Mutating a minibinder against a Deinococcus helix-turn-helix domain protein

The surface this binder covers is a patchwork of loops, short strands and helices, with nonpolar side chains lying beside aspartates and an arginine. It belongs to a helix-turn-helix domain protein from Deinococcus, and the binder is a helical chain of 72 residues. All structures and outcomes here are model predictions, not experimental results.

Target sequence: MKKITAVSAGEGYTLHLTFEDGVRVHADISRLMERPGVFAPLQDRAYFEGVRCGPRGRSVTWEDGQDLDPDVFYMEDTDPRKPTNIRTLSRTAPRANPLSEQLRELVAASGESQAEIARRAGMPQQSLSRLLDPDYTGHSWSSVERVAQALGREIKVEFQPLKTGTHS

Starting binder sequence: SLREFVEELRREMEERGWLKRNKQFVYALRRAESASSAEEILREFQEEERLLSGELKEVFREAVEIIERRMA

Structure prediction before any mutation:
Amino acid sequence: MKKITAVSAGEGYTLHLTFEDGVRVHADISRLMERPGVFAPLQDRAYFEGVRCGPRGRSVTWEDGQDLDPDVFYMEDTDPRKPTNIRTLSRTAPRANPLSEQLRELVAASGESQAEIARRAGMPQQSLSRLLDPDYTGHSWSSVERVAQALGREIKVEFQPLKTGTHS
Amino acid sequence: SLREFVEELRREMEERGWLKRNKQFVYALRRAESASSAEEILREFQEEERLLSGELKEVFREAVEIIERRMA
């Protein structure tokens, strides 16, 4: 079973997932909503955007209990066990976004659930999940500081020279 | 017949209380009523089982086993 550390809504009915091993997946789930069923309410854009990590990263979930197994997003489209209505748009190794990467490491090391950390930081769980997304670039100082304080940490910032390949 | 197959599945699932407690089963069974084969029914329930997590995944897993037994 593959566990997620972050999930957020992308454009259309795309989900952005980050797994514990750092793999990132963008997947289209629009076909889940094409028939009457428990997933049809996801057609409401505002409702879809409320996606969050379930307990311990073992599900992708929404407010009214729609629930998806993260393994189906981790599977490649060529896997015959993968549901046909989940389509991978991209699958990439983690980028070097040091802010999101370090936050993910702190959350993992704490052993606490994202829901508990988010509650202590005074934010919705989906906001915490977004801060952990390696593709996210909209971190605010106040949001990162609240998460750090919820984890018993203070922020230290250090800048390093760019590594260029030319010496004179 | 396929109609009898579906009706026996419905009866078994009603005996377990799944239709009253799980809207996912109501929708899945309604789609089964319009299916063209028992294999199509099995495939649809297997897809639901693979998609879902937690307790509902396990309920659909048991449903797949019932369908498989009835097909044998």
């Amino acid at each position: 079973m593959k566990k997620i550390t972050a999930v957020s809504a992308g454009e259309g009915y795309t989900l952005h997932l980050t797994f514990e091993d750092g793999v990132r997946v963008h997947a289209d789930i629009s076909r889940l909503m094409e028939r009457p069923g428990v997933f049809a309410p996801l057609q409401d854009r505002a409702y879809f955007e409320g996606v969050r990590c379930g307990p311990r990263g073992r599900s992708v979930t929404w407010e009214d209990g729609q629930d998806l197994d993260p393994d189906v997003f981790y599977m490649e489209d060529t896997d015959p066990r993968k549901p046909t209505n989940i389509r991978t748009l991209s699958r990439t190794a983690p980028r070097a976004n040091p802010l999101s990467e370090q936050l993910r490491e702190l959350v993992a090391a704490s052993g606490e659930s994202q829901a508990e950390i988010a509650r202590r930081a005074g934010m919705p769980q989906q906001s915490l999940s977004r801060l952990l997304d390696p593709d996210y670039t909209g971190h605010s100082w106040s949001s990162v500081e609240r998460v750090a304080q919820a984890l018993g940490r203070e922020i230290k910032v250090e800048f390093q020279p760019l590594k260029t390949g030319t010496h004179s | 017949s396929l109609r009898e197959f579906v009706e026996e599945l419905r009866r078994e699932m009603e005996e377990r209380g799944w239709l009253k407690r799980n809207k996912q089963f109501v929708y899945a069974l309604r789609r089964a009523e319009s299916a063209s084969s028992a294999e199509e029914i099995l495939r649809e329930f297997q897809e639901e089982e693979r998609l879902l997590s937690g307790e509902l995944k396990e309920v659909f897993r048991e449903a797949v086993e019932i369908i498989e037994r009835r097909m044998a």

At the outset, binder helix 2 lies along the target loop from Arg35 to Val38. Binder Leu51, in helix 3, nestles among target Leu32, Leu68, Pro83 and Ile86, and binder Leu52 meets target Phe39. Binder Glu44 and Lys57 form salt bridges with target Arg35 and Asp69, respectively. Each mutant is made from the current lead, initially this starting binder, and compared with it. All mutations are in the binder.

With p.Arg31Phe, the predicted affinity of the binder for the target falls. Arg31, in helix 2, lies against target Arg35, and removing one of two adjacent positive charges might seem helpful. The mutant cannot be placed reliably on the target, however, so no contacts explain the result. The starting binder remains the current lead.

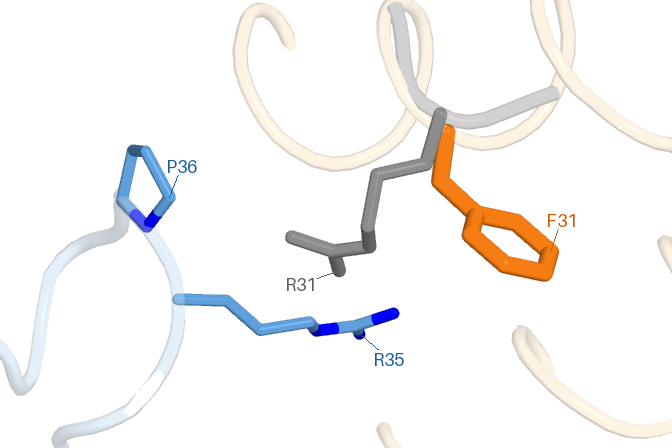
p.Arg31Phe near target Arg35 and Pro36, with the mutant overlaid on the earlier pose, the old side chain gray, the new one orange and target residues blue. Each close-up shows one of several predicted models, with close polar atoms joined by dashes; the text follows the consensus of the predictions, so the two can differ.

In the mutant combining p.Arg31Phe, p.Glu48Trp and p.Leu56Lys, interaction with the target is predicted to be favoured. Phe31 only grazes target Arg35, but two positions that lacked steady contacts now engage. Trp48, in helix 3, rests against target Phe39, while Lys56, in helix 4, forms a salt bridge with target Asp67 and a hydrogen bond to the Gly65 backbone. Aromatic contact and charge pairing are both plausible contributors, though their shares cannot be separated. All three mutations are carried forward.

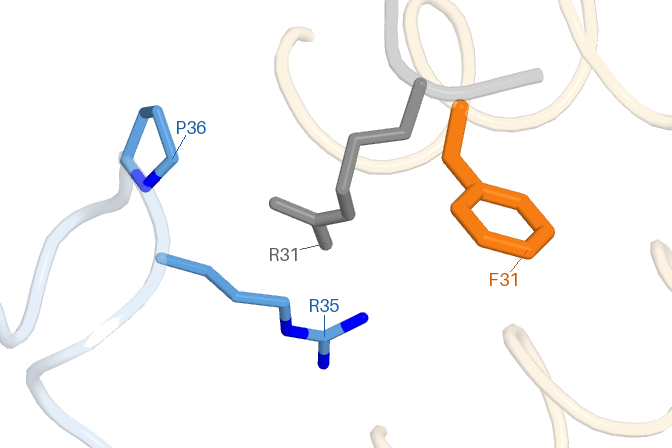
p.Arg31Phe beside target Arg35 and Pro36.

The pair p.Trp48His and p.Leu51Ile probably binds far more loosely than the current lead, by prediction. Histidine shrinks the ring that meets target Phe39, and isoleucine moves a branch next to the backbone where Leu51 hydrogen-bonds to target Asp69. Either could disturb the fit, but no dependable pose emerges to show how. Both are discarded.

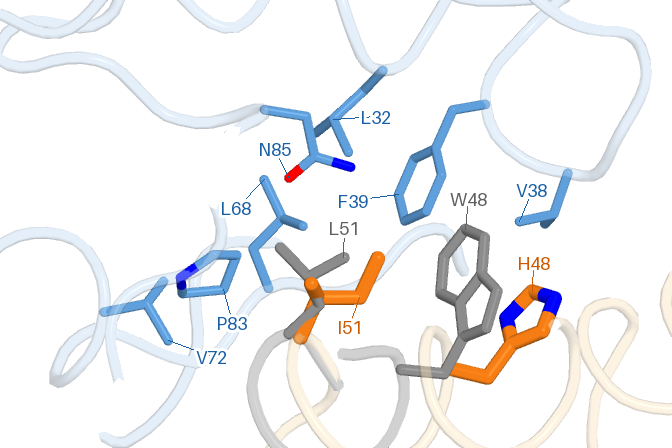
p.Leu51Ile and p.Trp48His among target Leu32, Val38, Phe39, Leu68 and Pro83.

Once p.Glu8Arg and p.Gln24Leu are in the sequence, predicted affinity is higher. Position 8, in helix 1, has no lasting target contact either way. In helix 2, Gln24 touches target Val38 and hydrogen-bonds to its backbone; Leu24 gives up that bond and lies against both Val38 and Gln66. The helix also resettles, bringing binder Lys23 to target Asp64 and binder Tyr27 to target Pro41. Nonpolar contact at position 24 is a reasonable explanation, although it is not tested alone. Both mutations join the current lead.

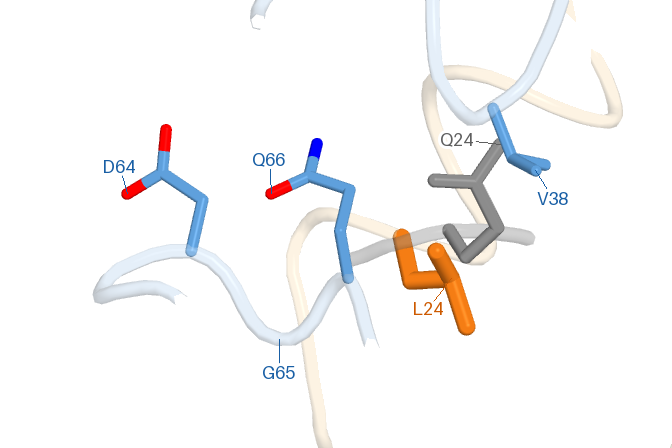
p.Gln24Leu beside target Val38, Asp64, Gly65 and Gln66, with the old binder overlaid on the new pose.

In silico, p.Leu52Met should raise affinity for the target greatly. This residue, in the loop after helix 3, touches target Phe39 and Asp67 both before and after. The new contacts lie elsewhere: binder Ser53 hydrogen-bonds to the target Arg58 backbone, binder Lys56 settles against target Asp67, and binder Tyr27 reaches target Asp64. The flexible, unbranched methionine may let its surroundings seat more closely. This mutant becomes the current lead.

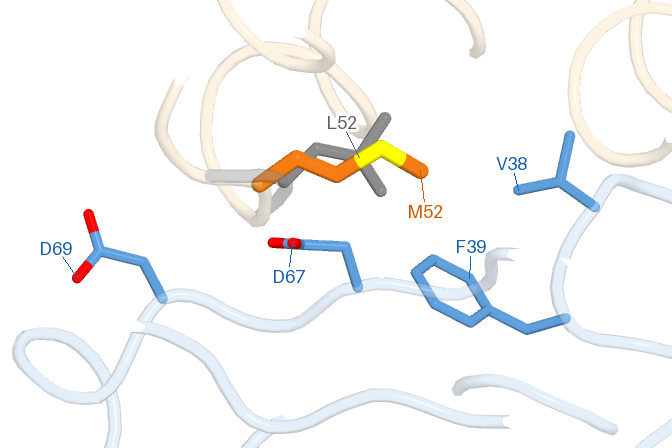
p.Leu52Met beside target Val38, Phe39, Asp67 and Asp69.

With p.Tyr27His and p.Glu44Trp, the modelled affinity falls. Tyr27, in helix 2, covers target Val38, Pro41 and Asp64 and hydrogen-bonds to the last, whereas His27 merely brushes Val38. Trp44, in helix 3, leans on target Arg35 in place of a salt bridge, and binder Leu24 loses its backbone hydrogen bond to target Asp64. Either mutation could be responsible, and neither is kept.

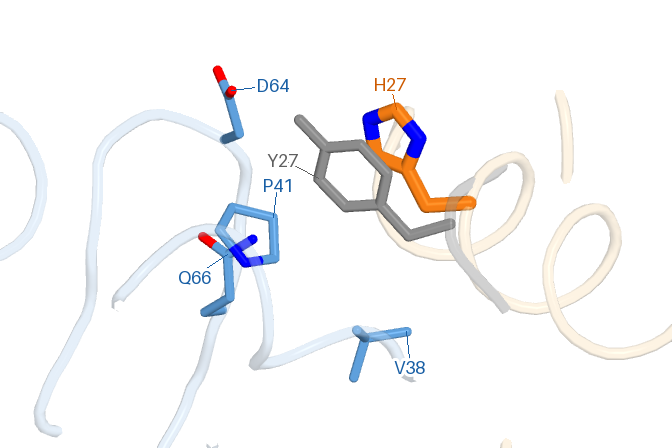
p.Tyr27His beside target Val38, Pro41, Asp64 and Gln66.

Under p.Glu47Leu, interaction with the target is predicted to be essentially unaffected. Glu47, in helix 3, hydrogen-bonds to target Asn85; Leu47 instead lies against target Arg35, which binder Arg43 also approaches with its like charge. The bond to Asn85 seems dispensable, or its loss is offset. The current lead stands.

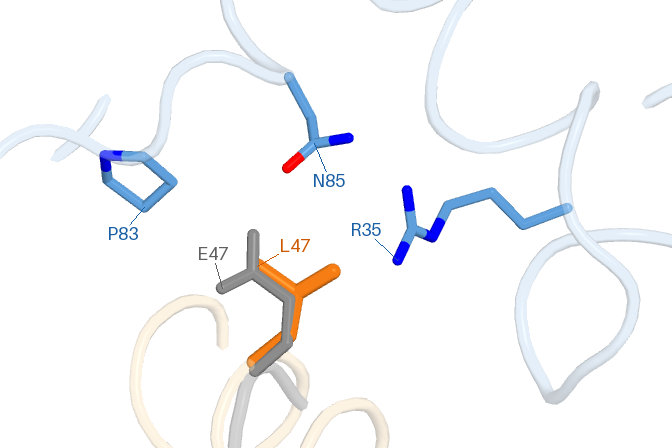
p.Glu47Leu near target Arg35, Pro83 and Asn85.

The mutant carrying p.Met52Leu and p.Lys56Phe is expected to bind much more loosely than the current lead. Leu52 keeps target Phe39 but exchanges Asp67 for Gln66. Phe56 still touches target Gly65, yet cannot hydrogen-bond to its backbone and loses Asp67. Several helix 2 contacts also go, and gains elsewhere do not compensate. Because the reversal at position 52 undoes a large predicted gain, the cost of Phe56 itself is uncertain. Both mutations are dropped.

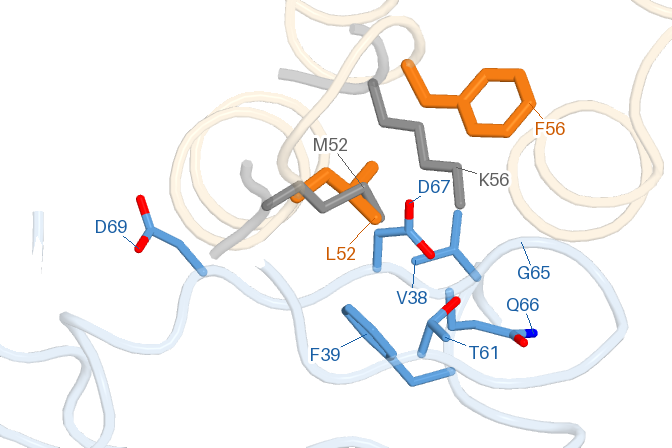
p.Met52Leu and p.Lys56Phe near target Phe39, Gly65, Gln66 and Asp67.

Once p.Trp48Gln is in the sequence, computed affinity is far lower. In the current lead, Trp48 spans target Gly37, Val38 and Phe39; glutamine reaches only the latter two. A small polar amide is probably a poor substitute for a broad ring on this nonpolar stretch. Trp48 stays.

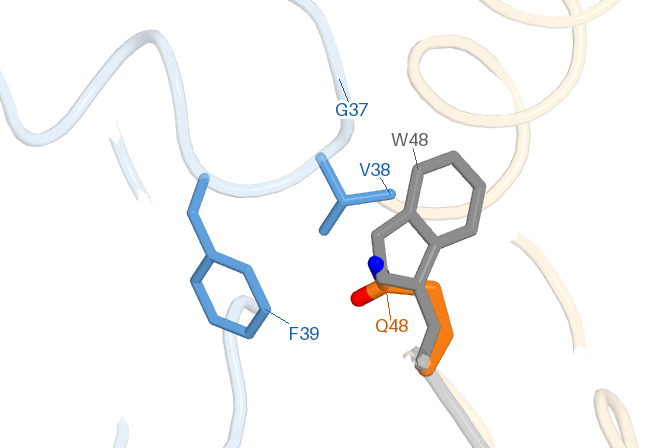
p.Trp48Gln against target Gly37, Val38 and Phe39.

In silico, p.Tyr27Phe together with p.Glu47Asp should make little difference to affinity. Phe27 keeps the contacts with target Val38, Pro41 and Asp64 but lacks the hydroxyl that bonds to Asp64. Asp47 trades the hydrogen bond to target Asn85 for a salt bridge with Arg35. Unless the effects cancel, neither lost bond matters much. The pair is not adopted.

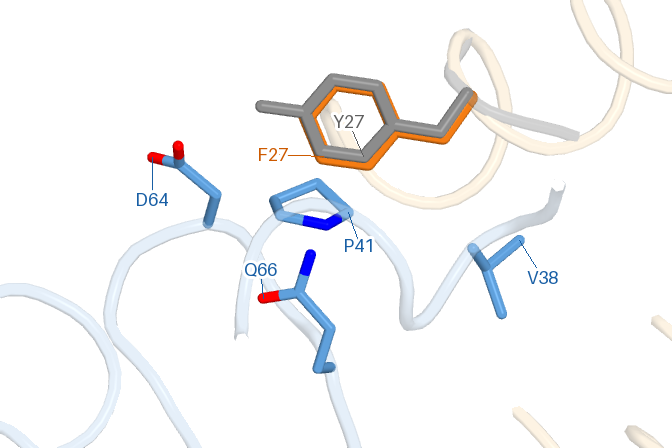
p.Tyr27Phe beside target Val38, Pro41, Asp64 and Gln66.

With p.Leu24Glu, predicted affinity falls steeply. Leu24 touches target Val38, Gly65 and Gln66, and its backbone hydrogen-bonds to that of Asp64. Glu24 retains only Val38 and brings a negative charge close to target Asp67, while binder Lys23 loses its salt bridge with target Asp64. Repulsion and lost nonpolar contact may both contribute. Leu24 is retained.

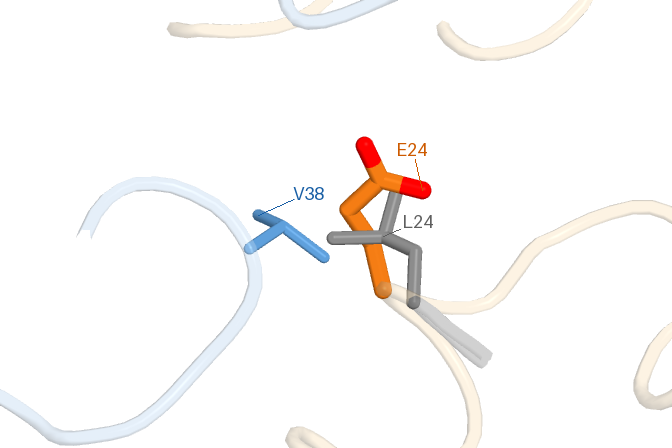
p.Leu24Glu beside target Val38, with the old binder overlaid on the new pose.

Under the combination of p.Asn22Ser, p.Lys23Phe and p.Phe31His, interaction with the target is predicted to be strongly disfavoured. Ser22, in the loop before helix 2, hydrogen-bonds to the backbone of target Asp64, a residue Asn22 only skims. Phe23 still touches Asp64 but cannot form the lysine's salt bridge. His31 bonds to the target Pro36 backbone while losing the contact Phe31 has with Gly37. The new hydrogen bonds apparently fail to repay the losses, though no one mutation can be blamed. None is kept.

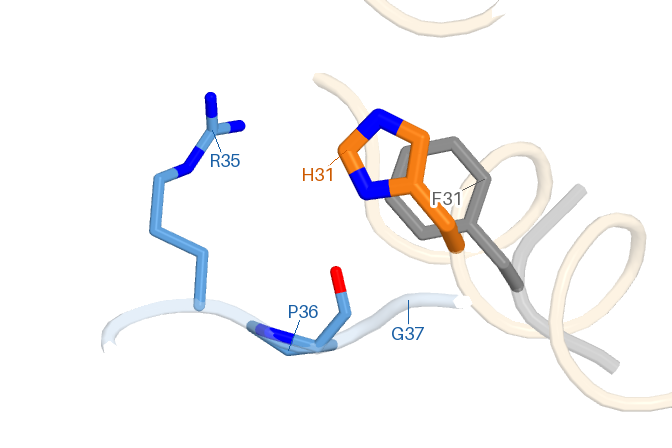
p.Phe31His beside target Arg35, Pro36 and Gly37.

The p.Glu44Ala mutant is probably indistinguishable from the current lead in modelled affinity. Alanine gives up the salt bridge with target Arg35 and makes no steady contact of its own. Binder Glu47, one helical turn away, takes over the pairing, which may explain the tolerance. The current lead keeps Glu44.

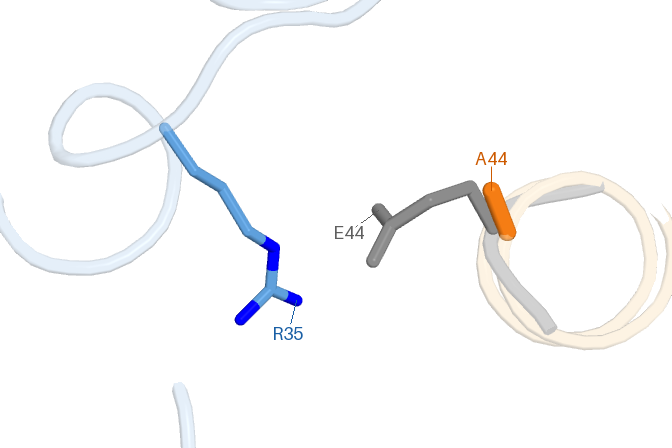
p.Glu44Ala near target Arg35.

Once p.Tyr27Met is in the sequence, predicted affinity is higher. Tyrosine's firm contacts with target Val38, Pro41 and Asp64, including its hydrogen bond, give way to light touches on those residues and Gln66. The contacts do not explain the gain, although a flexible nonpolar chain may be easier to accommodate than a ring. Met27 is carried forward.

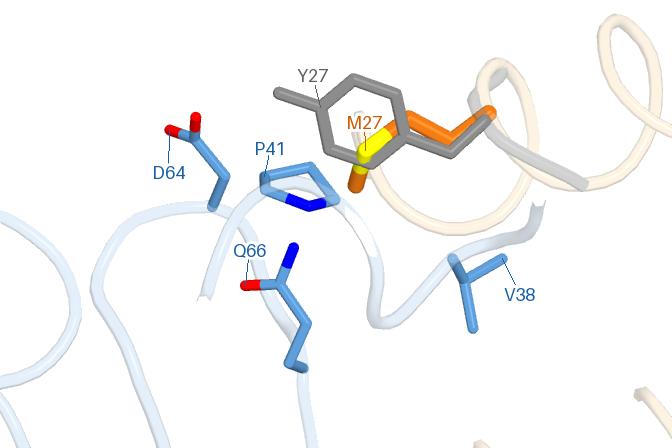
p.Tyr27Met near target Val38, Pro41, Asp64 and Gln66.

In silico, p.Leu24Arg should lower affinity sharply. Arginine forms a salt bridge with target Asp67 and a hydrogen bond to the Gly65 backbone, but gives up the leucine's fit against Val38 and Gln66. Meanwhile, binder Lys56 loses its own bond to Gly65, and binder Met52 and Ser53 each lose a contact with Asp67, suggesting competition for the same partners. Since both charges fare badly here, the position seems to need nonpolar bulk. Leu24 stays.

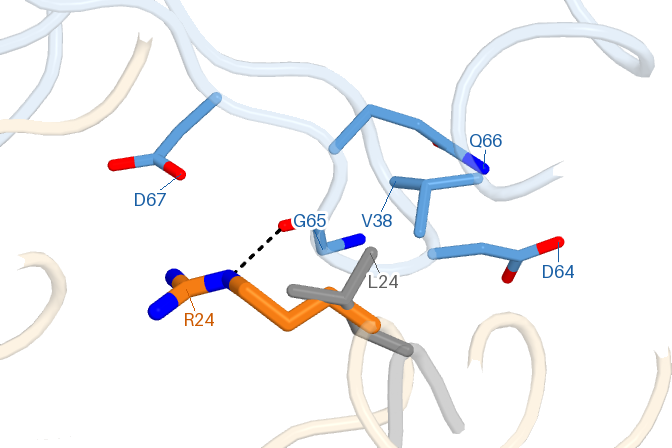
p.Leu24Arg among target Val38, Asp64, Gly65, Gln66 and Asp67.

With p.Leu51Phe, the computed affinity drops by a large margin. Phenylalanine keeps the leucine's contacts with target Leu32, Phe39, Leu68, Pro83 and Ile86, preserves the backbone bond to Asp69, and adds Asn85. No lost contact accounts for the result; the rigid ring may simply fit this pocket poorly. The mutation is discarded.

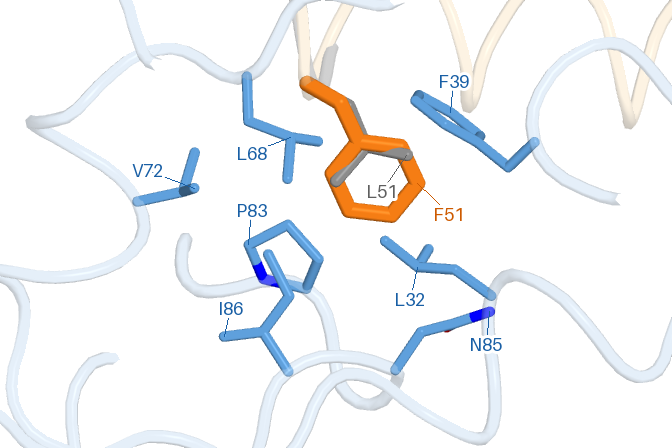
p.Leu51Phe among target Leu32, Phe39, Leu68, Pro83, Asn85 and Ile86.

Under p.Glu4Ala, interaction with the target is expected to be largely unaffected. Neither side chain makes a persistent contact from this position in helix 1, which is consistent with the neutral result. The current lead is unchanged.

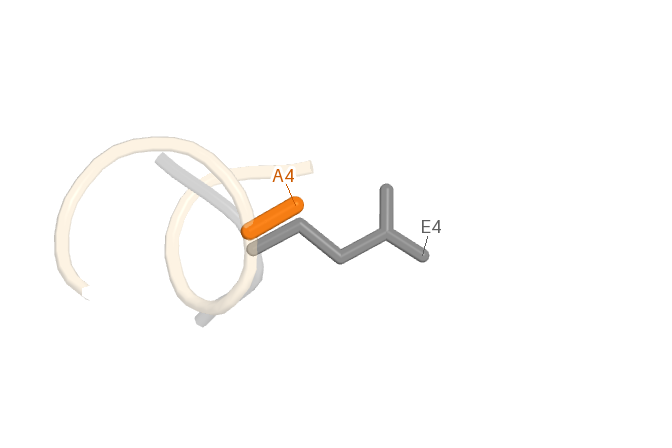
p.Glu4Ala, with no target residue near enough to be drawn.

The p.Trp48Met mutant probably binds far more loosely than the current lead, according to the prediction. Like glutamine, methionine touches target Val38 and Phe39 but misses Gly37, and binder Leu24 also loses target Gln66. Nonpolar character alone therefore seems insufficient, and the breadth of the tryptophan ring probably matters. Trp48 is retained.

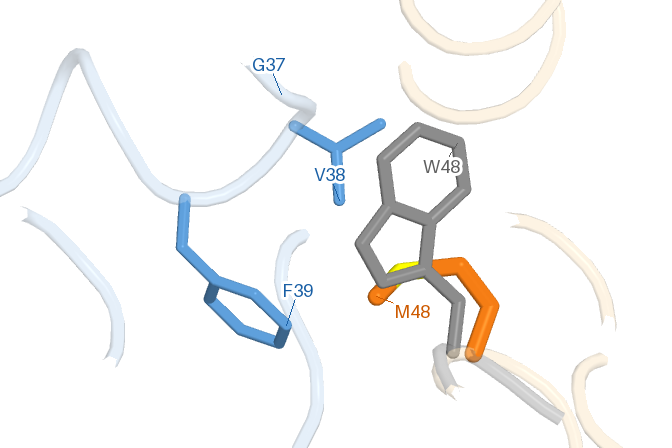
p.Trp48Met against target Gly37, Val38 and Phe39.

The best design overall carries p.Glu8Arg, p.Gln24Leu, p.Tyr27Met, p.Arg31Phe, p.Glu48Trp, p.Leu52Met and p.Leu56Lys. It is predicted to bind far better than the starting binder, with a confidently modelled interface.

Final binder sequence: SLREFVERLRREMEERGWLKRNKLFVMALRFAESASSAEEILREFQEWERLMSGEKKEVFREAVEIIERRMA

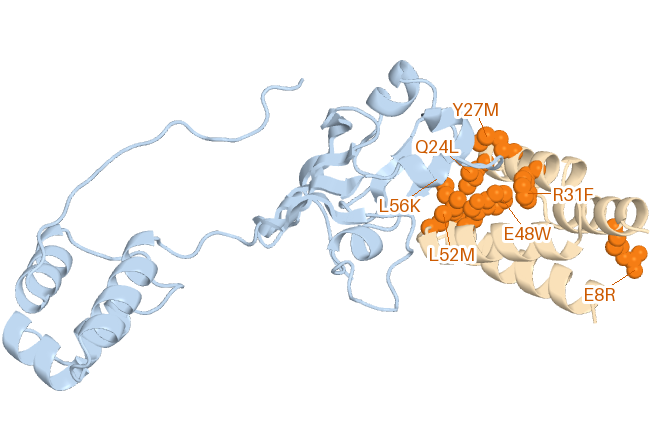
The whole final complex, with the target pale blue, the binder pale orange and side chains that differ from the start shown as orange spheres.

Against this target, the predictions favour a closely fitted nonpolar centre. Binder position 48 needs a broad ring, tryptophan, across target Gly37 to Phe39. Position 51 suits leucine in the pocket lined by target Leu32, Phe39, Leu68, Pro83 and Ile86. Position 52 prefers methionine to leucine beside target Phe39, and position 24 suits leucine against target Val38 and Gln66. At the lightly engaged position 27, methionine is preferred to tyrosine.

Around this centre, the favoured designs pair binder Lys23 with target Asp64 and binder Lys56 with target Asp67, to which binder Ser53 also hydrogen-bonds, while binder Phe31 covers target Pro36 and Gly37. The individual worth of these contacts is less certain, and Phe31 alone is predicted to weaken the starting binder. Binder positions 44 and 47, near target Arg35, tolerate some change. The predictions argue against either charge at position 24, a smaller side chain at 48, phenylalanine at 51, and new polar bonds that come at the expense of an existing fit.